Our target is an antibiotic biosynthesis monooxygenase from Microbacteriaceae, or possibly one domain of it: MFLTIARYTISAGNERTVLELVSELEAASREEEGCISFDAYLKTGDAQQLVLLERYESAAAFETHRASPHFERLVLGRIVPLLAARTVESFTLPEV

Our starting binder is a nanobody of 120 residues: EVQLVESGGGVVQPGGSLRLSCAASGFTDIKDAMFWYRQAAGIERELIARIEGDGDTGYVDSVKGRFTISRDNSENTMYLQMNSLRAEDTGLYYCAKFVWYGGILYGPIWGQGTLVTVSS

In silico complex, binder last:
């Protein structure tokens, strides 16, 4: 299993717009064959901090996600310009 | 620290051409994807082109067939050849890159931008 943690710092004033775009991203990503789960969480007490917890069957499934039309349209095209910062951390997890 | 510097912007007539450059410096993986965005007045930055480390490219429909993205990994530089320029191509052009550090992918890191003005 391949786990990805994406952390967004949303630019001030863009919080609602980014949340709407992330909701659309969640829906599209969950339809990918190799996507096990895709969930976004706000940090308690800080509406500018958003964490995406993503699980894929494999690293290859994550690369398929990154190459998808919805990733290009939503993440690269619309979300990234509205962020002050973005980090992605990925882990290969044992099957248990 | 990673820095991106755009150059090659200027004033050009409709139908003209420009070539933009983006030089990356600092501790970068030259095989990571690089991107061109542009920002017209009163509009959010928009993605226009990407180039992957393996040379695979992508374009938005409004520039496809007119713009060509390329990279020179030996110079750690990305280019945007812009042909058949139109008034709506006027704007500030930014390059962007993700950066690996300590097992974490940061970014994008943005350049300062280079101004392209298409006017008669």
């Amino acid at each position: 299993m391949f786990l990805t943690i994406a952390r967004y710092t949303i630019s001030a004033g863009n919080e609602r717009t980014v949340l709407e775009l992330v909701s659309e991203l969640e829906a599209a990503s969950r339809e990918e064959e190799g996507c096990i789960s895709f969930d976004a969480y706000l940090k308690t007490g800080d509406a500018q901090q958003l964490v995406l917890l993503e699980r894929y069957e494999s690293a290859a499934a994550f690369e398929t996600h990154r190459a998808s039309p919805h990733f290009e349209r939503l993440v690269l095209g619309r979300i990234v310009p509205l962020l002050a910062a973005r980090t992605v951390e990925s882990f290969t997890l044992p099957e248990v | 620290e990673v820095q991106l510097v755009e150059s090659g912007g200027g004033v050009v007539q409709p139908g003209g051409s420009l070539r933009l450059s983006c030089a990356a410096s600092g501790f970068t993986d030259i095989k990571d994807a690089m991107f061109w965005y542009r920002q017209a007045a009163g509009i959010e930055r928009e993605l226009i082109a990407r180039i992957e480390g393996d040379g695979d490219t992508g374009y938005v429909d409004s520039v496809k067939g007119r713009f060509t993205i390329s990279r020179d990994n030996s110079e750690n530089t990305m280019y945007l050849q812009m042909n058949s320029l139109r008034a709506e191509d006027t704007g500030l052009y930014y390059c962007a890159k993700f950066v690996w550090y300590g097992g974490i992918l940061y970014g994008p890191i943005w350049g300062q931008g280079t101004l392209v003005t298409v006017s008669s």

The site spans helical residues of the target, including Glu72, Leu76, Val80 and Pro81, and a strand from Arg86 to Glu89. The nanobody's CDR3 loop pairs with that strand, backbone to backbone. Its Phe35, Leu47 and Phe98 gather around target Leu76, and its Arg50 forms a salt bridge with target Glu72.

Numbering runs sequentially along each chain, without an antibody scheme. All the structures and binding effects we discuss are computed, and none has been tested at the bench.

We begin with Phe98→Ser, which is predicted to perform better than the starting design. This CDR3 position gives up its contact with target Leu76, while binder Gly107 gains a further hydrogen bond to target Arg86. Perhaps removing the ring lets the loop settle against the strand. We keep the serine, and this design becomes the running best.

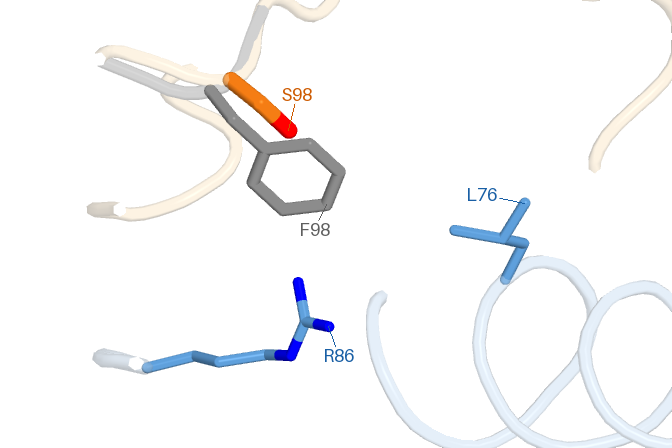
Phe98→Ser is shown with target Leu76 and Arg86, with the old side chain in gray, the new one in orange and target residues in blue. Here and below, any dashes link polar atoms that lie close in one sampled model; some don't hold up in repeat predictions, and the text doesn't count them.

With Arg50→Tyr + Pro108→Ile, the complex is expected to form far less readily than with the running best. Tyrosine lacks the charge that paired with target Glu72, and isoleucine replaces a rigid ring that rested on target Val80. No reliable binding arrangement emerges, and we cannot divide the blame.

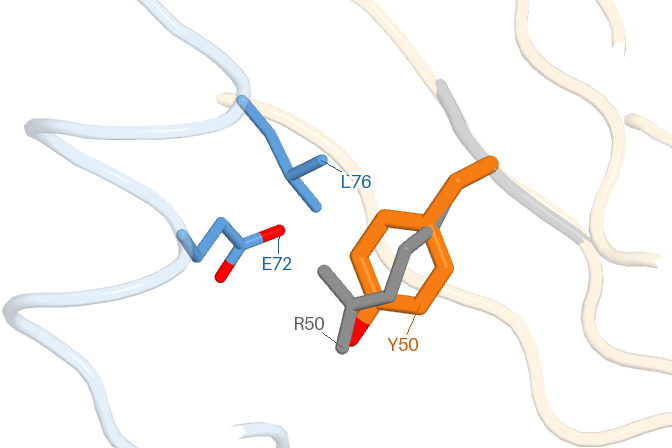
Arg50→Tyr, laid onto the earlier design's pose, appears with target Glu72 and Leu76.

Leu105→Met has essentially no effect on predicted binding. Both hydrophobic residues lie against target Val88 and make the same backbone hydrogen bond to it. A salt bridge appears between binder Glu52 and target Arg66 without evident benefit, so leucine stays.

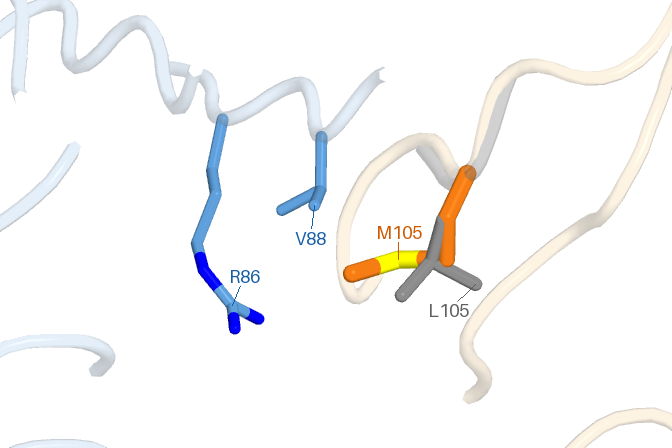
Leu105→Met is shown beside target Arg86 and Val88.

The Trp100→Thr design performs better than the running best in the predictions. Neither residue at this CDR3 position touches the target consistently, and binder Arg45 actually loses its contact with target Pro81. The contacts do not explain the gain, but we carry threonine forward.

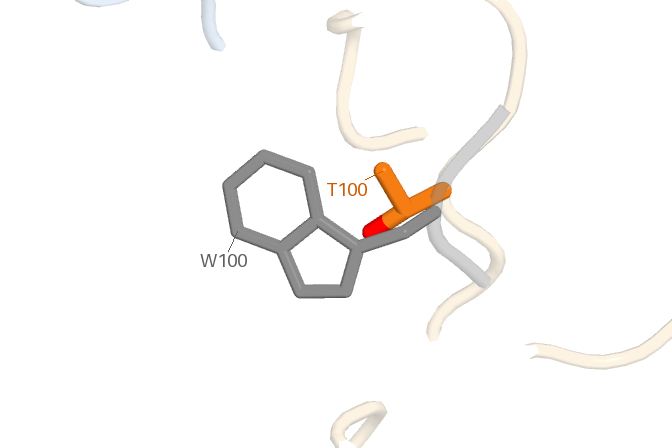
Trp100→Thr is shown with no target residue close enough to draw.

If the binder takes Phe35→Tyr + Leu105→Glu, its complex is predicted to form more readily. In CDR1, Tyr35 keeps an aromatic ring against target Leu76. Glu105 retains the backbone bond to target Val88, but trades leucine's packing there for salt bridges to target Arg66 and Arg86. An acid suits that positive patch and plausibly helps, although neither edit is tested alone. Both join the running best.

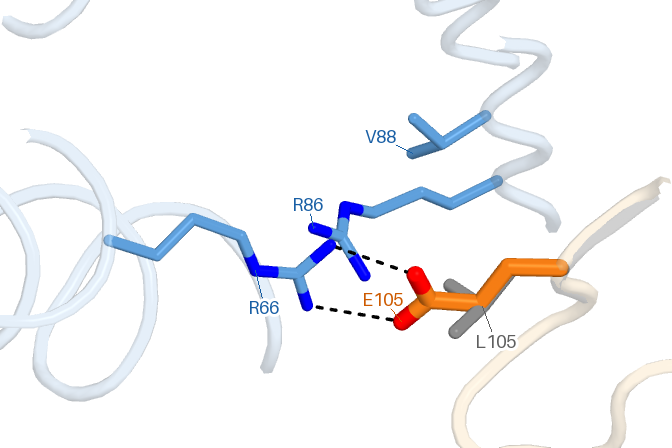
Leu105→Glu appears with target Arg66, Arg86 and Val88.

Val99→Pro + Thr100→Trp greatly weakens predicted binding. Neither position has a lasting target contact, before or after. Restoring tryptophan undoes an earlier gain, and proline may additionally distort CDR3 by restricting its backbone.

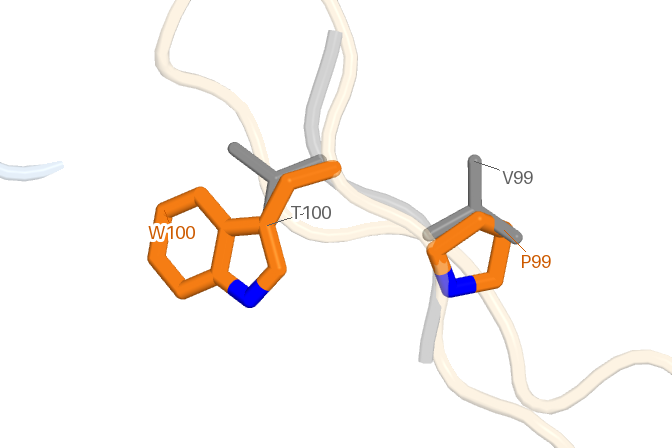
Val99→Pro + Thr100→Trp is shown with no target residue in drawing range.

The Tyr59→Gln design is computed to be on par with the running best. This CDR2 tyrosine only grazes target Glu72, so little seems to be lost when glutamine drops the contact. We stay with tyrosine.

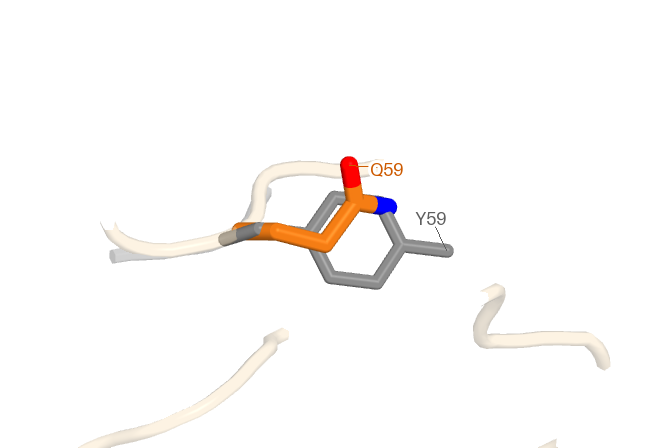
Tyr59→Gln is shown without any neighboring target residue.

With Ile104→Tyr, the modeled complex forms less readily. Tyrosine still lies across target Thr87 and Glu89, and binder Gly103 gains a backbone bond to target Ser90, but binder Tyr106 loses its packing against Thr87. The larger ring may fit this strand surface less well.

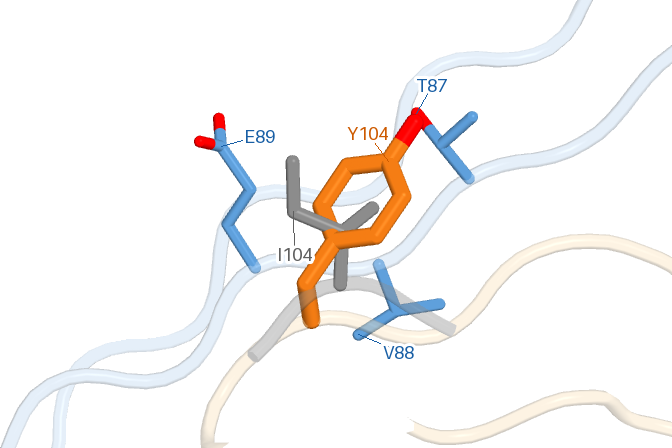
Ile104→Tyr is drawn with target Thr87, Val88 and Glu89.

Tyr106→Pro sharply weakens predicted binding. The ring that rested on target Thr87 is gone, and the binder can no longer be placed with confidence. Proline also lacks a backbone NH and fits poorly in strands, so it may disturb the pairing on either side.

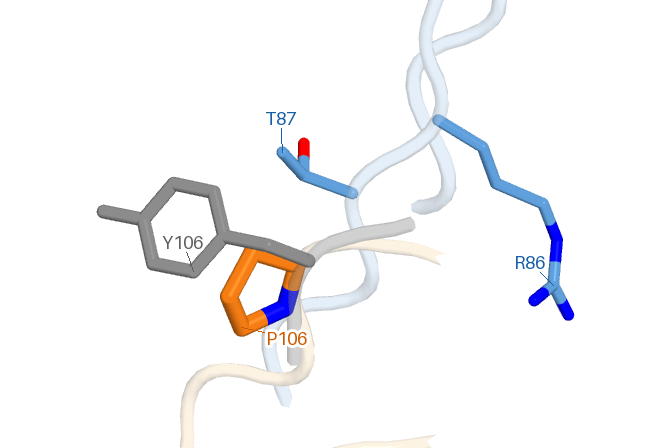
Tyr106→Pro is shown beside target Arg86 and Thr87.

The Ile104→Phe design is predicted to perform worse than the running best. Contacts with target Thr87 and Glu89 persist, so they offer no direct explanation. Since both aromatic replacements fall short, I infer that a compact, branched side chain fits better here.

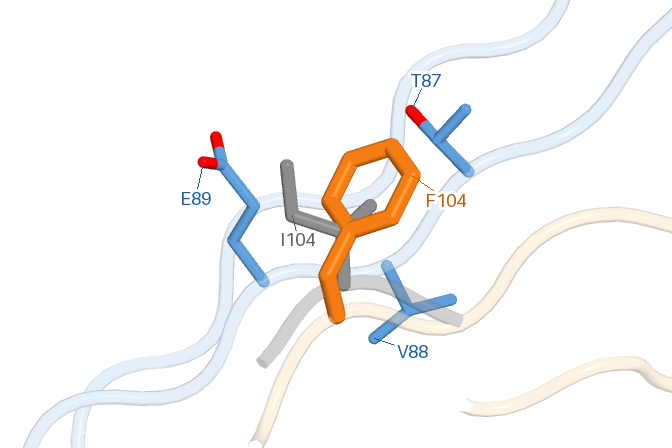
Ile104→Phe appears with target Thr87, Val88 and Glu89.

After Glu105→Asp + Pro108→Thr, the complex is expected to form far less readily. There is no trustworthy pose to inspect. The shorter acid might fail to reach target Arg66 and Arg86, and polar threonine might be a poor substitute for proline against target Val80.

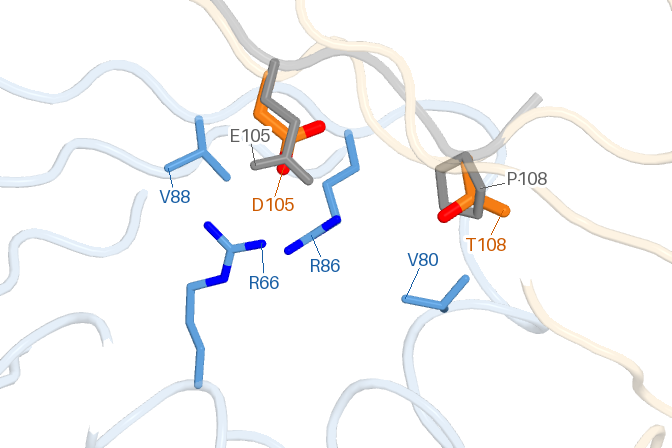
Glu105→Asp + Pro108→Thr is shown with target Arg66, Val80, Arg86 and Val88.

Arg50→Gly + Pro108→Leu greatly weakens computed binding. Glycine removes the salt bridge from CDR2 to target Glu72. Leucine still meets target Val80, but binder Trp110, in the framework, no longer does. Either the lost charge pair or the altered packing could be responsible, or both.

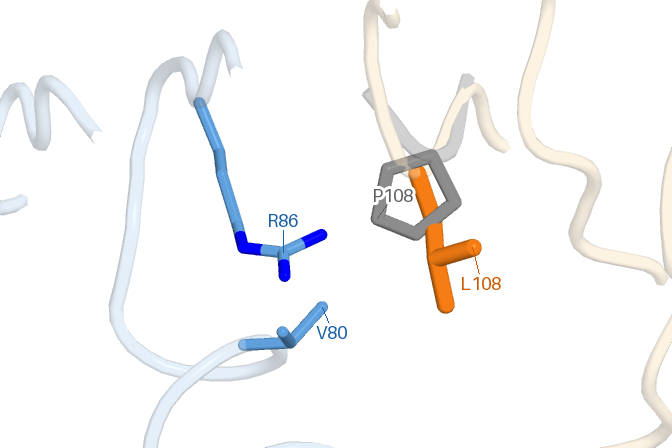
Pro108→Leu is drawn beside target Val80 and Arg86.

The Ala33→Gly design comes out level with the running best in the predictions. This CDR1 position makes no persistent target contact with or without its methyl group, and we retain alanine.

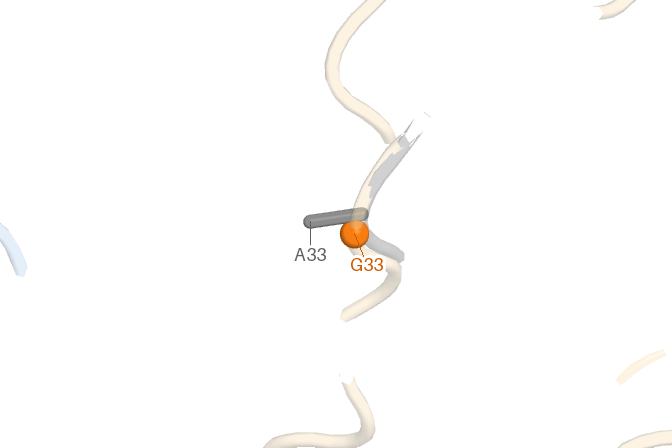
Ala33→Gly is shown with no target residue near enough to include.

If we make Tyr59→Trp + Glu105→Asp, the complex is predicted to form much less readily. Tryptophan loses the faint contact with target Glu72. Aspartate keeps the backbone bond to target Val88 but loses both arginine salt bridges. That suggests the acid is one methylene too short, though the bulky tryptophan may also contribute.

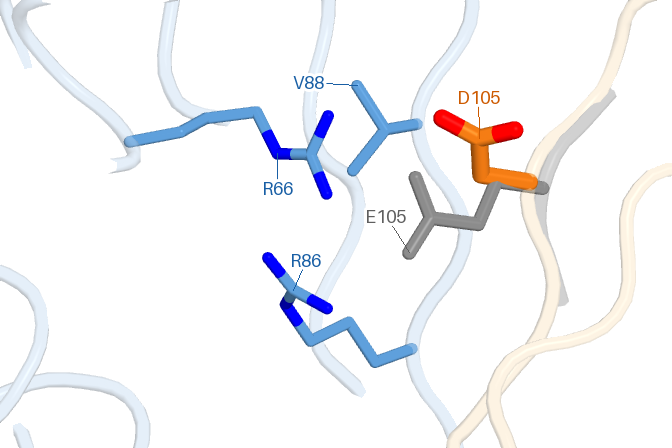
Glu105→Asp appears with target Arg66, Arg86 and Val88.

Arg50→Thr + Ile104→Asn weakens modeled binding. Threonine merely brushes target Glu72 and Leu76, with no salt bridge, and asparagine holds on to target Glu89 while losing Thr87. A new contact between binder Leu47 and target Gly77 apparently does not make up for those losses.

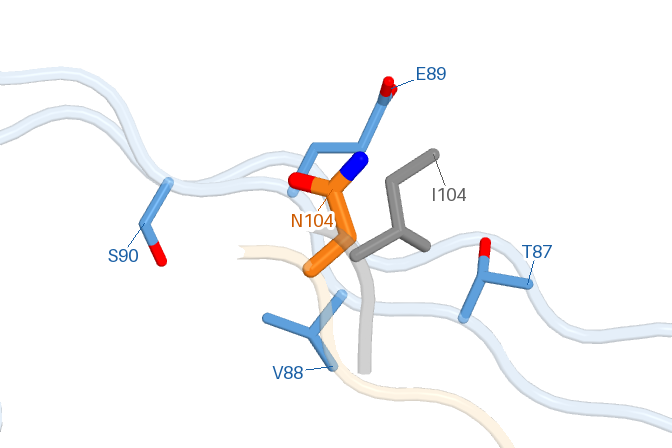
Ile104→Asn is shown along target Thr87, Val88, Glu89 and Ser90.

The Gly58→Asn design is predicted to perform about as well as the running best. Asparagine just reaches target Glu72, where glycine had no stable contact, and binder Arg50 now leans on target Leu76. These additions seem to count for little, and glycine stays.

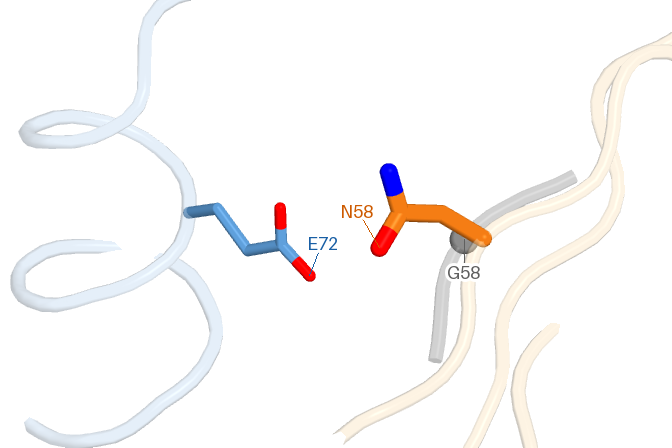
Gly58→Asn is drawn with target Glu72.

With Gly107→Tyr, the complex is expected to form less readily. The backbone bond to target Arg86 survives, and the ring adds packing against target Leu76 and Val80. However, Arg86 loses both its additional hydrogen bond with this position and its salt bridge with binder Glu105. The new packing seems to be worth less than the polar contacts it displaces.

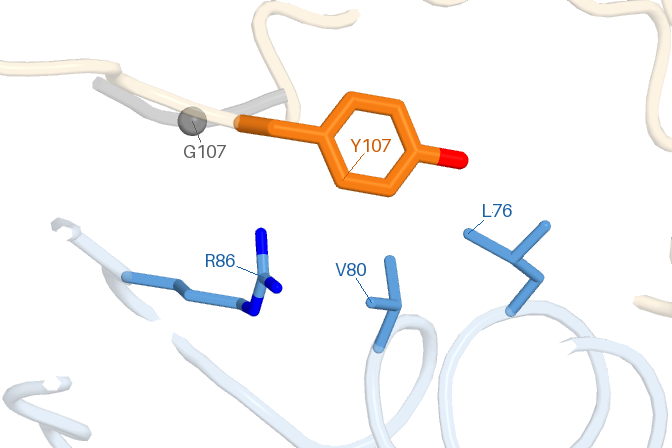
Gly107→Tyr appears with target Leu76, Val80 and Arg86.

Ile30→Thr leaves predicted binding about the same. Neither side chain at this CDR1 position engages the target steadily, which may be why added polarity matters so little. The running best is unchanged.

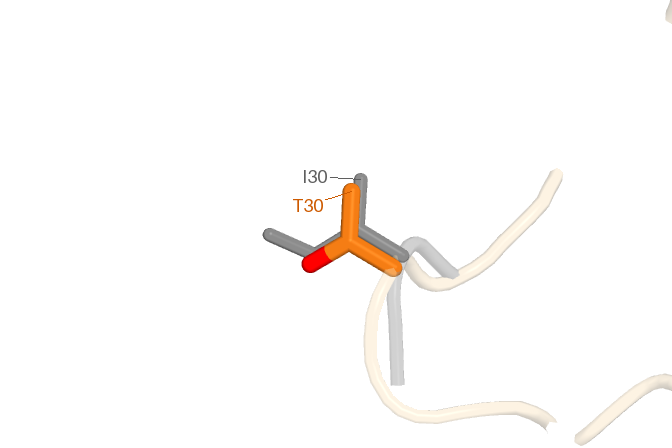
Ile30→Thr is shown with no target residue close by.

The Tyr106→Asp design is computed to perform far worse than the running best. Where tyrosine packed against target Thr87, aspartate only skims that residue and Arg86, and binder Ile104 loses its hold on Thr87 too. An acid near an arginine is apparently no replacement for the ring's broad surface.

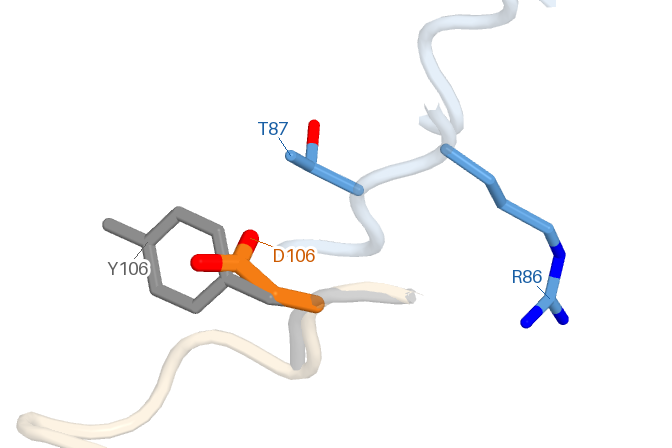
Tyr106→Asp is shown beside target Arg86 and Thr87.

The best design overall therefore carries Phe35→Tyr + Phe98→Ser + Trp100→Thr + Leu105→Glu. It is predicted to bind far better than the start, and its interface is modeled with confidence.

Here is its sequence: EVQLVESGGGVVQPGGSLRLSCAASGFTDIKDAMYWYRQAAGIERELIARIEGDGDTGYVDSVKGRFTISRDNSENTMYLQMNSLRAEDTGLYYCAKSVTYGGIEYGPIWGQGTLVTVSS

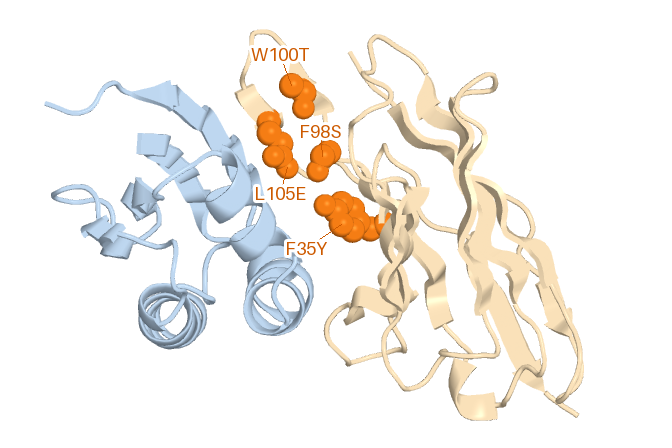
The whole final complex has the target in pale blue and the binder in pale orange, with side chains that differ from the start as orange spheres.

So what does this target want from a binder? The predictions favor a CDR3 that pairs with the target's strand, with the backbones of binder positions 105 and 107 bonded to target Val88 and Arg86. Along that stretch they favor branched, hydrophobic Ile104 and aromatic Tyr106 over target Thr87, an acid at 105 long enough to reach target Arg66 and Arg86, and glycine at 107.

On the helical side, the favored design surrounds target Leu76 with Tyr35, Leu47 and a hydrogen bond from Tyr37, covers target Val80 with Pro108 and Trp110, and answers target Glu72 with positively charged Arg50. The evidence here is less direct, because positions 35, 50 and 108 change only alongside other edits, and 37, 47 and 110 never change.

Finally, the predictions favor small polar residues over large aromatics at binder positions 98 and 100. They argue against rings at 104 and 107, against proline or aspartate at 106 and, more tentatively, against shortening Glu105, putting proline at 99 or giving up Arg50 and Pro108.